The target was the UPF0145 protein lpp0255 from Legionella pneumophila.

Target sequence: MTMMITTGNSFDGKVIKQCLGIVRGIVVRSPTISQGLMGGLKSIVGGKIGAYSQMCEHAREEAFQLMIEHAQALNANGIIAMRYDTGEIGQAGTEVLCYGTAVII

Starting nanobody sequence: EVQLVESGGGLVQPGGSLRLSCAASGFTFSDYFMSWVRQAPGKGLEWIGRISLRGVTAYNPSLKSLVTISRDNSKNTLYLQMNSLRAEDTATYYCAREDFKADSNGYLVLVMTYWGQGTTVTVSS

This is the structural model for those sequences.
């Protein structure tokens, strides 16, 4: 049994047998880390943009893994309508959210 | 080089319990989903379950009451605890590392990419 994931609403050639509900992963980054990265963008010469991209990708990867773990806890073998979102949570920092609908296919 | 080595197999009486181990090396164990699969003599592969890097499990529904998968990331070791064993649980048991890969339609799929050589469990009186 494997796990399949799409940003679409279906998998070609598969039938969704059951929807198990919303699954999500949430990562909050401290304001100090976020502010330092954004401040570095204003002064960037050369490779600093790559460093900010790497840190953003790390947060997204962590949120993605947490969403998969949520789906596994529901015994899902698929996730449809996967999305990322981001926002600020006051002084708590920056939120990275990965979510979708867990299914059985 | 990725290596997975199963151990702990052997002869056990019906109703007994057994814990299998899978020693991992050649990669960062704590970054990967891991799974157990078995193959009874003359049968196809039967997926047992998967465990996430943080310990979240998914199981084959037909085996869920009989097995528990765990991991110790500090020891690079995956475990399979089996209880109330029956003759039909006689099989070669494999551990595998799972990776996300894109399929031909662009869907992300967890795929068992590296396998151990297996350890044999025989349930017999």
């Amino acid at each position: 049994m494997t796990m399949m994931i799409t940003t679409g609403n279906s998998f070609d050639g598969k039938v969704i047998k059951q929807c198990l509900g919303i699954v999500r992963g949430i990562v909050v980054r401290s304001p100090t880390i976020s502010q330092g990265l954004m401040g570095g963008l204003k002064s960037i010469v050369g490779g600093k943009i790559g460093a900010y991209s790497q840190m953003c990708e790390h947060a997204r990867e962590e949120a993605f893994q947490l969403m998969i773990e949520h789906a596994q806890a529901l015994n899902a073998n698929g996730i449809i309508a996967m999305r990322y979102d981001t926002g600020e949570i006051g002084q708590a920092g920056t939120e990275v959210l990965c979510y979708g609908t867990a299914v059985i296919i | 080089e990725v290596q997975l080595v199963e151990s702990g197999g052997g002869l056990v009486q019906p109703g007994g319990s057994l814990r299998l181990s899978c020693a991992a090396s050649g990669f960062t164990f704590s970054d990967y989903f891991m799974s157990w699969v078995r193959q009874a003599p003359g049968k196809g592969l039967e997926w047992i379950g998967r465990i996430s890097l943080r310990g979240v499990t998914a199981y084959n529904p037909s085996l869920k009451s009989l097995v528990t998968i765990s991991r110790d990331n500090s020891k690079n070791t995956l475990y399979l605890q089996m209880n109330s064993l029956r003759a039909e649980d006689t099989a070669t048991y494999y551990c595998a590392r799972e990776d996300f890969k894109a399929d031909s339609n662009g869907y992300l799929v967890l795929v068992m990419t590296y396998w151990g050589q297996g350890t044999t469990v025989t349930v017999s009186s």

All structures and outcomes were computed, not measured, with each substitution judged by how a predictive model scored the interface.

The first round introduced V56S into CDR2 of the binder and was predicted to be deleterious. Valine had rested against the target's helical residues E69, Q72 and A73, with its backbone hydrogen-bonded to Q72. The serine variant could not be placed with confidence, perhaps because a small hydroxyl side chain covers this surface less well than a branched hydrocarbon. The starting design remained the baseline.

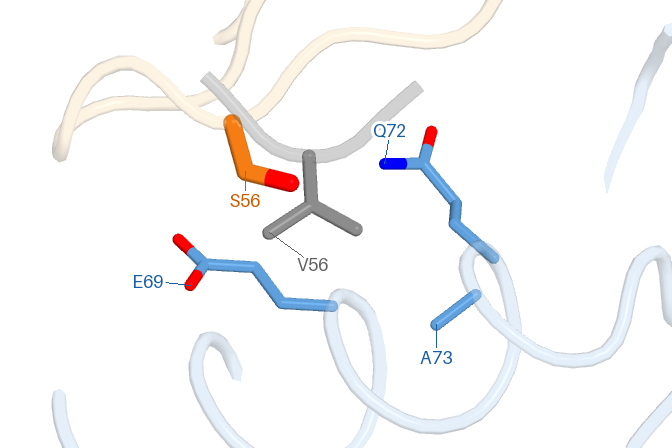
V56S beside target E69, Q72 and A73, with the old side chain in gray, the new one in orange and target residues in blue. Throughout, dashed lines are the polar contacts of just the one model drawn; the text counts only contacts that most of the models share.

In the second round, L53R+M112P was superior by the score and became the baseline. In CDR2, arginine preserved the leucine's packing against target Q65 and added a salt bridge to target E62. Position 112, in CDR3, made no consistent target contact as either residue. The added charge pair offered a plausible explanation, although an effect of proline on the loop could not be separated from it.

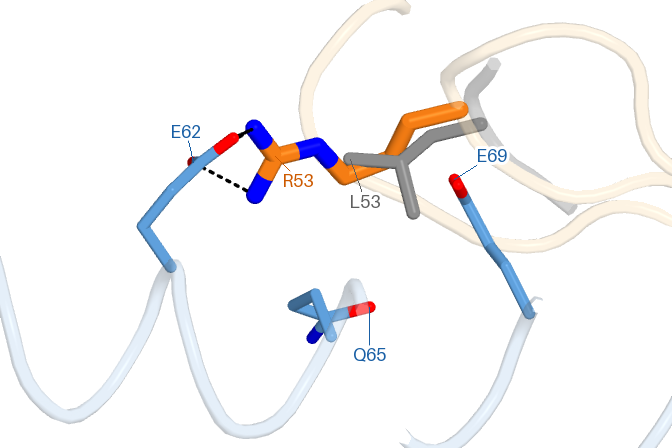
L53R with target residues E62, Q65 and E69.

F33L, in CDR1, was predicted to stabilize the complex and was also carried forward. The phenylalanine had lain against target Q65, I68 and Q72, which the leucine only grazed, and binder R54 lost its packing against target L66. These reduced contacts did not account for the gain. Possibly the smaller side chain let the neighboring loops settle more easily against the helix.

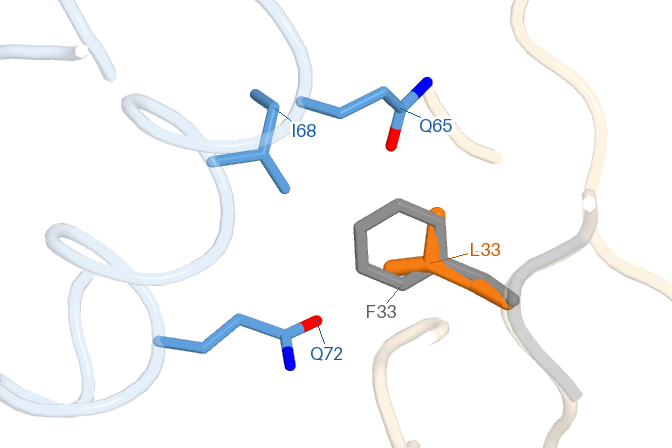
F33L with target residues Q65, I68 and Q72.

The CDR3 pair Y107F+L108W was far inferior to this baseline by the score. Binder Y107 had contacted target M4, T6, F11 and D12 and hydrogen-bonded to the D12 backbone. Binder L108 had paired its backbone with target I5 while packing against I5 and F64. No reliable arrangement emerged for the variant, so the missing hydroxyl, the bulky indole or both could have been responsible.

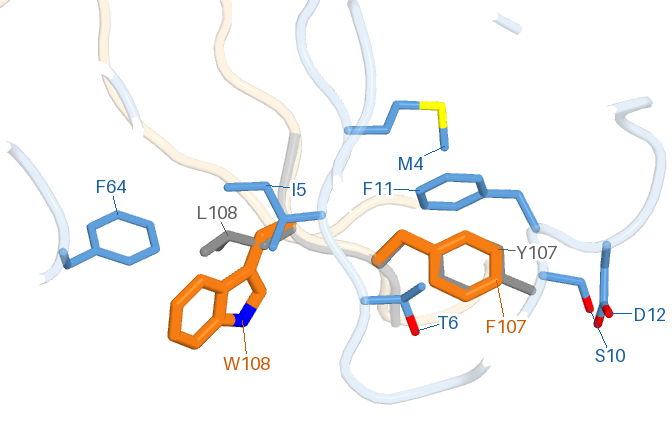
Y107F+L108W with target residues M4, I5, T6, S10, F11, D12 and F64.

Round five tested R50F, which was predicted to destabilize the complex severely. This CDR2 arginine had linked two parts of the target, hydrogen-bonding to the backbone of M1 and to Q72 on the helix. A phenyl ring can donate neither bond, which may explain why the variant had no well-defined position on the target.

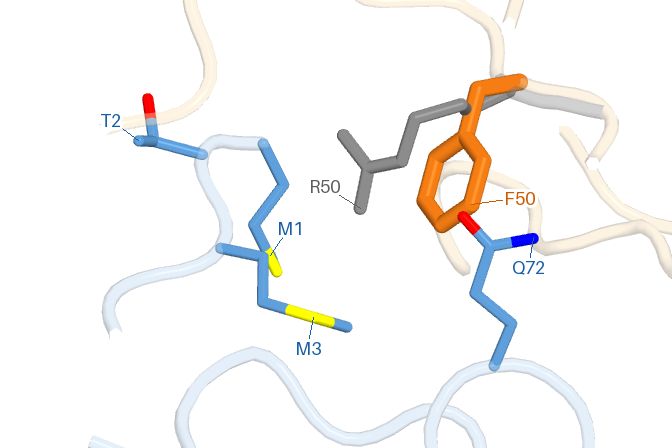
R50F, overlaid on the baseline pose, with target M1, T2, M3 and Q72.

R50I+T57L was predicted to be strongly deleterious, and its binding geometry was uncertain. Binder T57 had only brushed target Q72, whereas R50 had supplied the hydrogen bonds to target M1 and Q72. Together with the preceding round, this suggested that nonpolar bulk could not replace the arginine's polar reach, although T57L may have contributed.

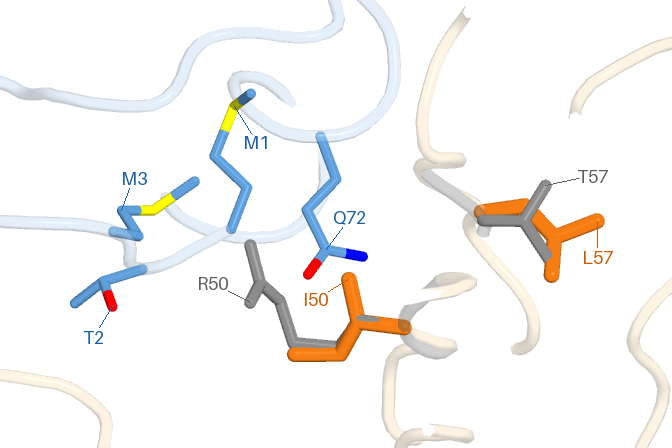
R50I+T57L, overlaid on the baseline pose, with target M1, T2, M3 and Q72.

Next, F100M+Y107S scored far below the baseline. Binder F100 had occupied a hydrophobic patch formed by I5 on the target's strand and F64 and I68 on its helix, while binder Y107 had covered target M4, T6 and F11. The variant was not docked convincingly. Exchanging these rings for a flexible chain and a short polar group probably sacrificed considerable packing, but their individual shares were unknown.

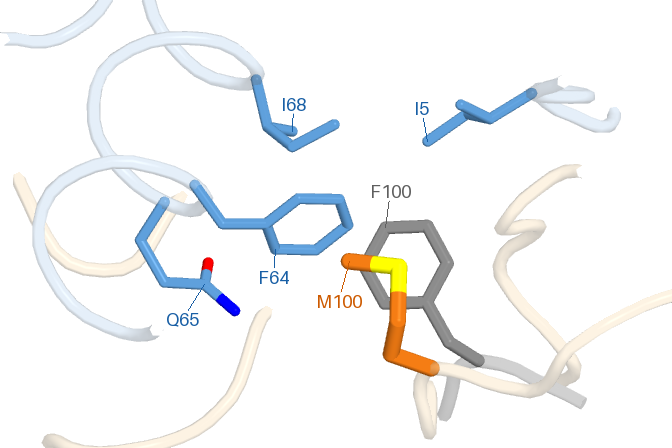
F100M, overlaid on the baseline pose, with target I5, F64, Q65 and I68.

In round eight, L33Y was predicted to destabilize the complex greatly. Leucine had sat lightly beside target Q65, I68 and Q72, and with tyrosine no dependable pose was found. Since leucine had already outscored phenylalanine, the result suggested that an aromatic ring fitted poorly against this part of the helix.

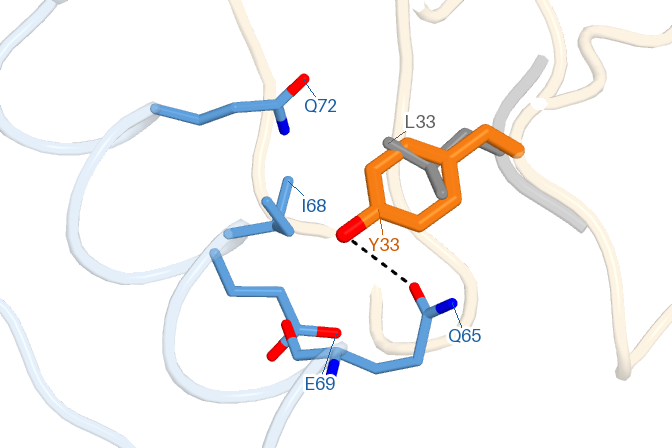
L33Y with target residues Q65, I68, E69 and Q72.

L108F+V109H was markedly inferior by the score. The original CDR3 residues had run alongside the target's N-terminal strand, with L108 against target I5 and F64 and V109 against target T2 and M4. The variant's contacts could not be assigned reliably, but rings in place of these aliphatic side chains may have disturbed the close approach needed for backbone pairing.

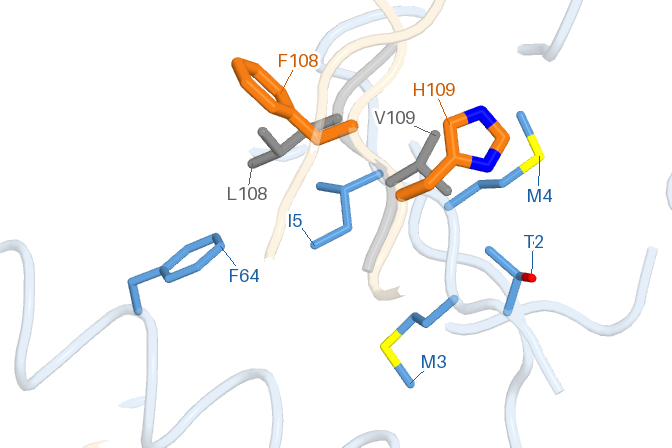
L108F+V109H with target residues T2, M3, M4, I5 and F64.

The tenth round, I51L+Y59D in CDR2, was predicted to be neutral, and neither substitution was retained. Position 51 stayed in marginal contact with target Q72. At position 59, a glancing contact with target N75 became a hydrogen bond from the binder's backbone, an interaction that does not require aspartate and that brought no evident net benefit.

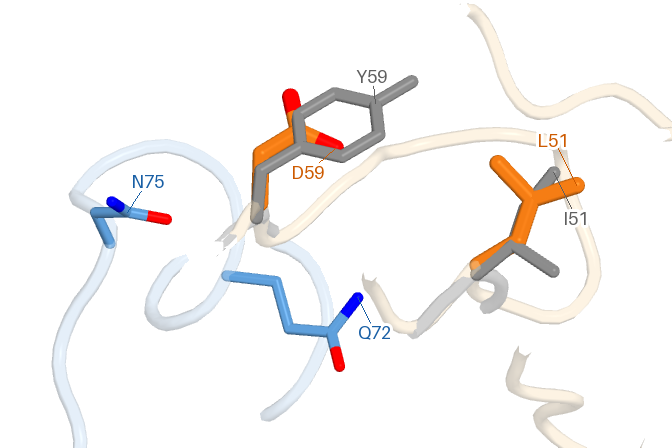
I51L+Y59D with target residues Q72 and N75.

For L33Y+K101R, the predicted effect was strongly deleterious. Binder K101 had made no persistent target contact, and L33 had only skimmed the target helix. The variant's placement was unresolved, as with L33Y alone, so the tyrosine seemed sufficient to explain the loss, and K101R did not rescue it.

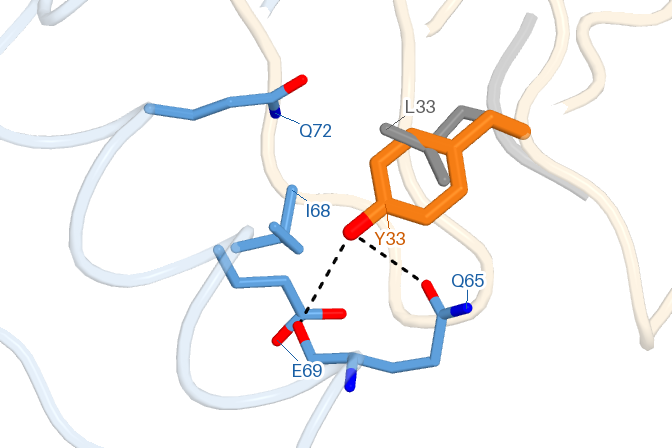
L33Y beside target Q65, I68, E69 and Q72.

L33F+S52T was inferior to the baseline by the score. Threonine preserved the serine's hydrogen bond and packing with target E69. The restored phenylalanine again pressed against target Q65 and I68, and binder R54 regained its contact with target L66. More contact thus accompanied a poorer result, consistent with the earlier preference for leucine, although a cost from the threonine's extra methyl group could not be excluded.

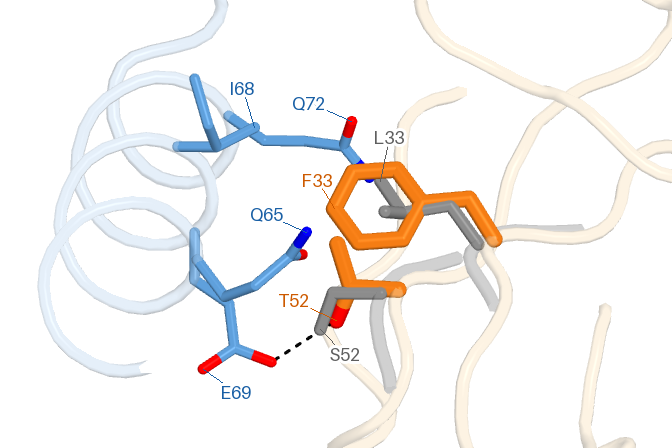
L33F+S52T with target residues Q65, I68, E69 and Q72.

Round thirteen examined Y107I, which was predicted to destabilize the complex. Isoleucine still lay against target M4, T6 and F11, but lost both the packing with target D12 and the hydrogen bond to its backbone. Hydrophobic contact apparently did only part of the work here, with tyrosine's length and hydroxyl group also engaging the target's loop.

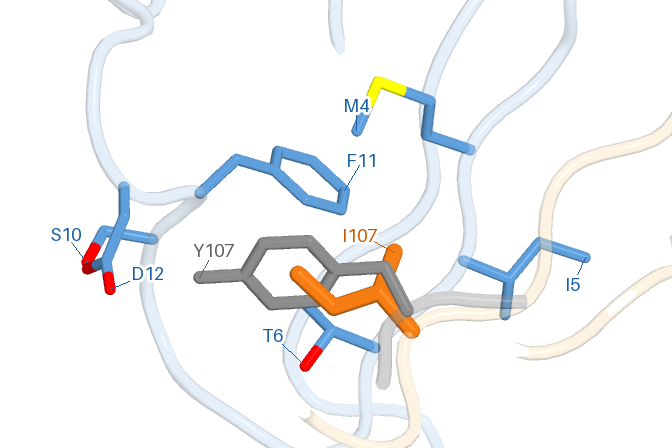
Y107I with target residues M4, I5, T6, S10, F11 and D12.

V109M+L110Y was predicted to be highly deleterious. Binder V109 had contacted target T2 and M4, and binder L110 had both packed against target M3 and shared a backbone hydrogen bond with it. No trustworthy pose was obtained. As in round nine, larger side chains along this segment may have crowded the strand pairing.

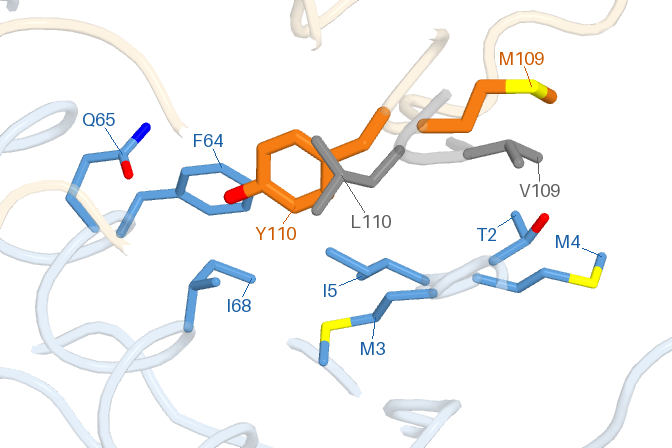
V109M+L110Y, overlaid on the baseline pose, with target T2 to I5, F64, Q65 and I68.

By the score, R53N+L110N was far inferior, and the variant's orientation was left in doubt. In the baseline, R53 lay against target Q65, though no longer with the salt bridge to E62, and L110 lay against target M3. Asparagine lacks the reach of the first and the hydrophobicity of the second, so either substitution could have mattered.

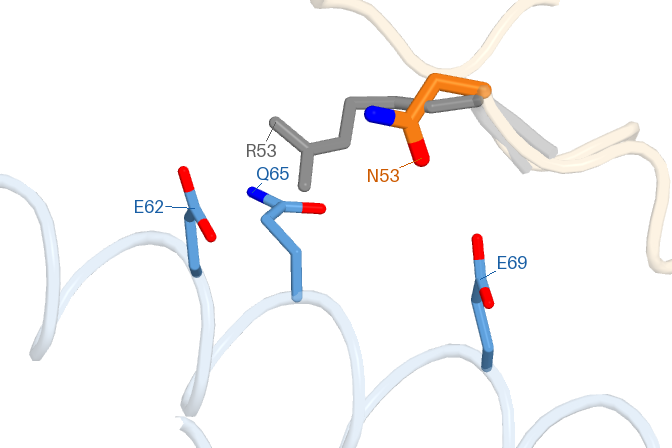
R53N, overlaid on the baseline pose, with target E62, Q65 and E69.

In round sixteen, E98D+V111T in CDR3 was predicted to be beneficial and became the baseline. Threonine settled against target T2, which valine had scarcely reached, while binder L110 lost its packing against target M3 but kept the backbone bond. Position 98 had no regular target contact before or after. A small polar residue may suit the neighborhood of T2, but the shorter acid could also have helped by shaping the loop.

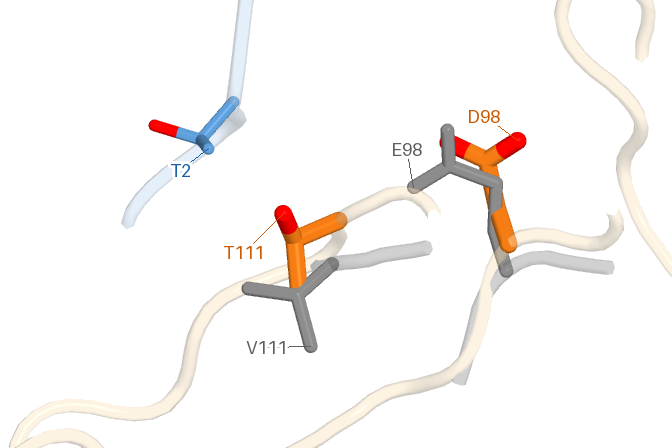
E98D+V111T with target residue T2.

V56I+T111V was inferior by the score to the updated baseline. Isoleucine kept the contacts with target E69, Q72 and A73, and V111 still packed against target T2, although binder R50 lost its packing against Q72. These modest differences explained little. The result was compatible with a preference for threonine at 111, for valine at 56, or for both.

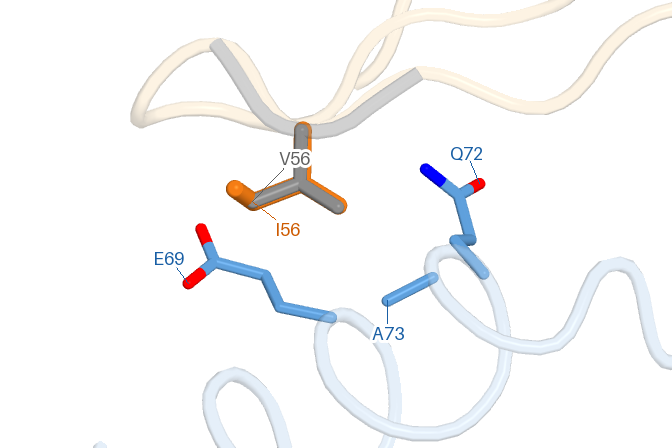
V56I with target residues E69, Q72 and A73.

A destabilizing effect was predicted for the change R53T. Arginine had extended along target Q65, whereas threonine lost this contact and only grazed target E69. The position therefore appeared to favor a long side chain, perhaps helped by positive charge near the target's glutamates.

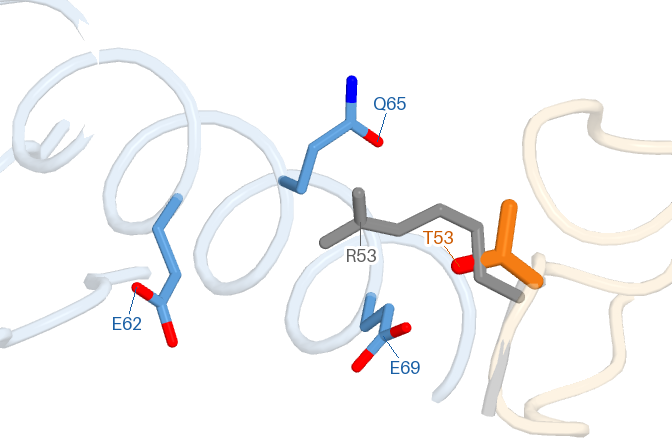
R53T with target residues E62, Q65 and E69.

T57S was predicted to be neutral and was not adopted. Threonine had made faint contact with target Q72 and A73, and serine kept only the former, while binder R50 gained a backbone hydrogen bond to Q72. The methyl group at this peripheral position seemed to matter little.

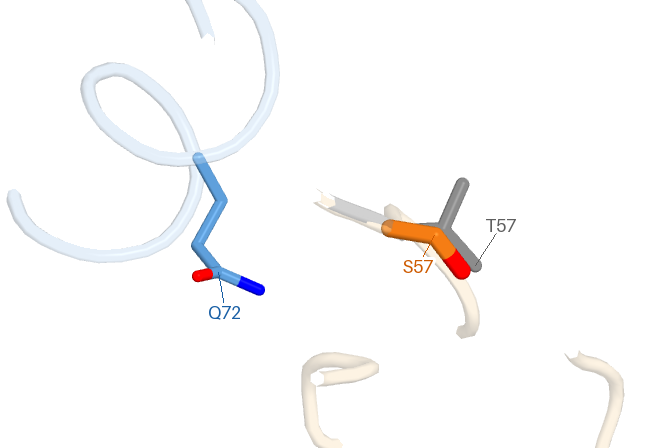
T57S with target residue Q72.

The best design overall carried F33L+L53R+E98D+V111T+M112P. It was far superior to the starting nanobody by the score, and its interface was predicted with moderate confidence.

Final sequence: EVQLVESGGGLVQPGGSLRLSCAASGFTFSDYLMSWVRQAPGKGLEWIGRISRRGVTAYNPSLKSLVTISRDNSKNTLYLQMNSLRAEDTATYYCARDDFKADSNGYLVLTPTYWGQGTTVTVSS

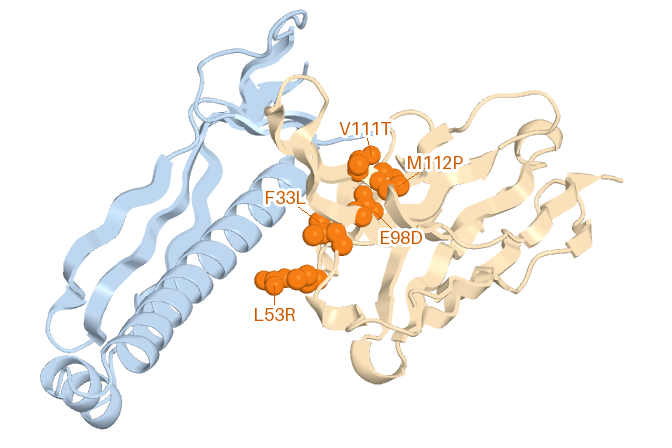
The final complex, with the target in pale blue, the binder in pale orange and side chains that differ from the start as orange spheres.

Taken together, the predictions favored a binder that engaged both the target's N-terminal strand and its adjacent helix. In CDR3, L108 and L110 paired their backbones with target I5 and M3, and aliphatic side chains of the original size were preferred across positions 108 to 110, although these were changed only in pairs. Binder F100 covered the hydrophobic patch between strand and helix, Y107 combined packing with a hydrogen bond to target D12, and T111 lay against target T2. In CDR2, the favored pattern was R50 spanning target M1 and Q72, a small hydroxyl residue at 52 for target E69, a long arginine at 53 beside target Q65, and a compact hydrophobic valine at 56. The predictions argued against aromatic residues at binder position 33, nonpolar replacements for R50, loss of Y107, and added bulk along the paired backbone.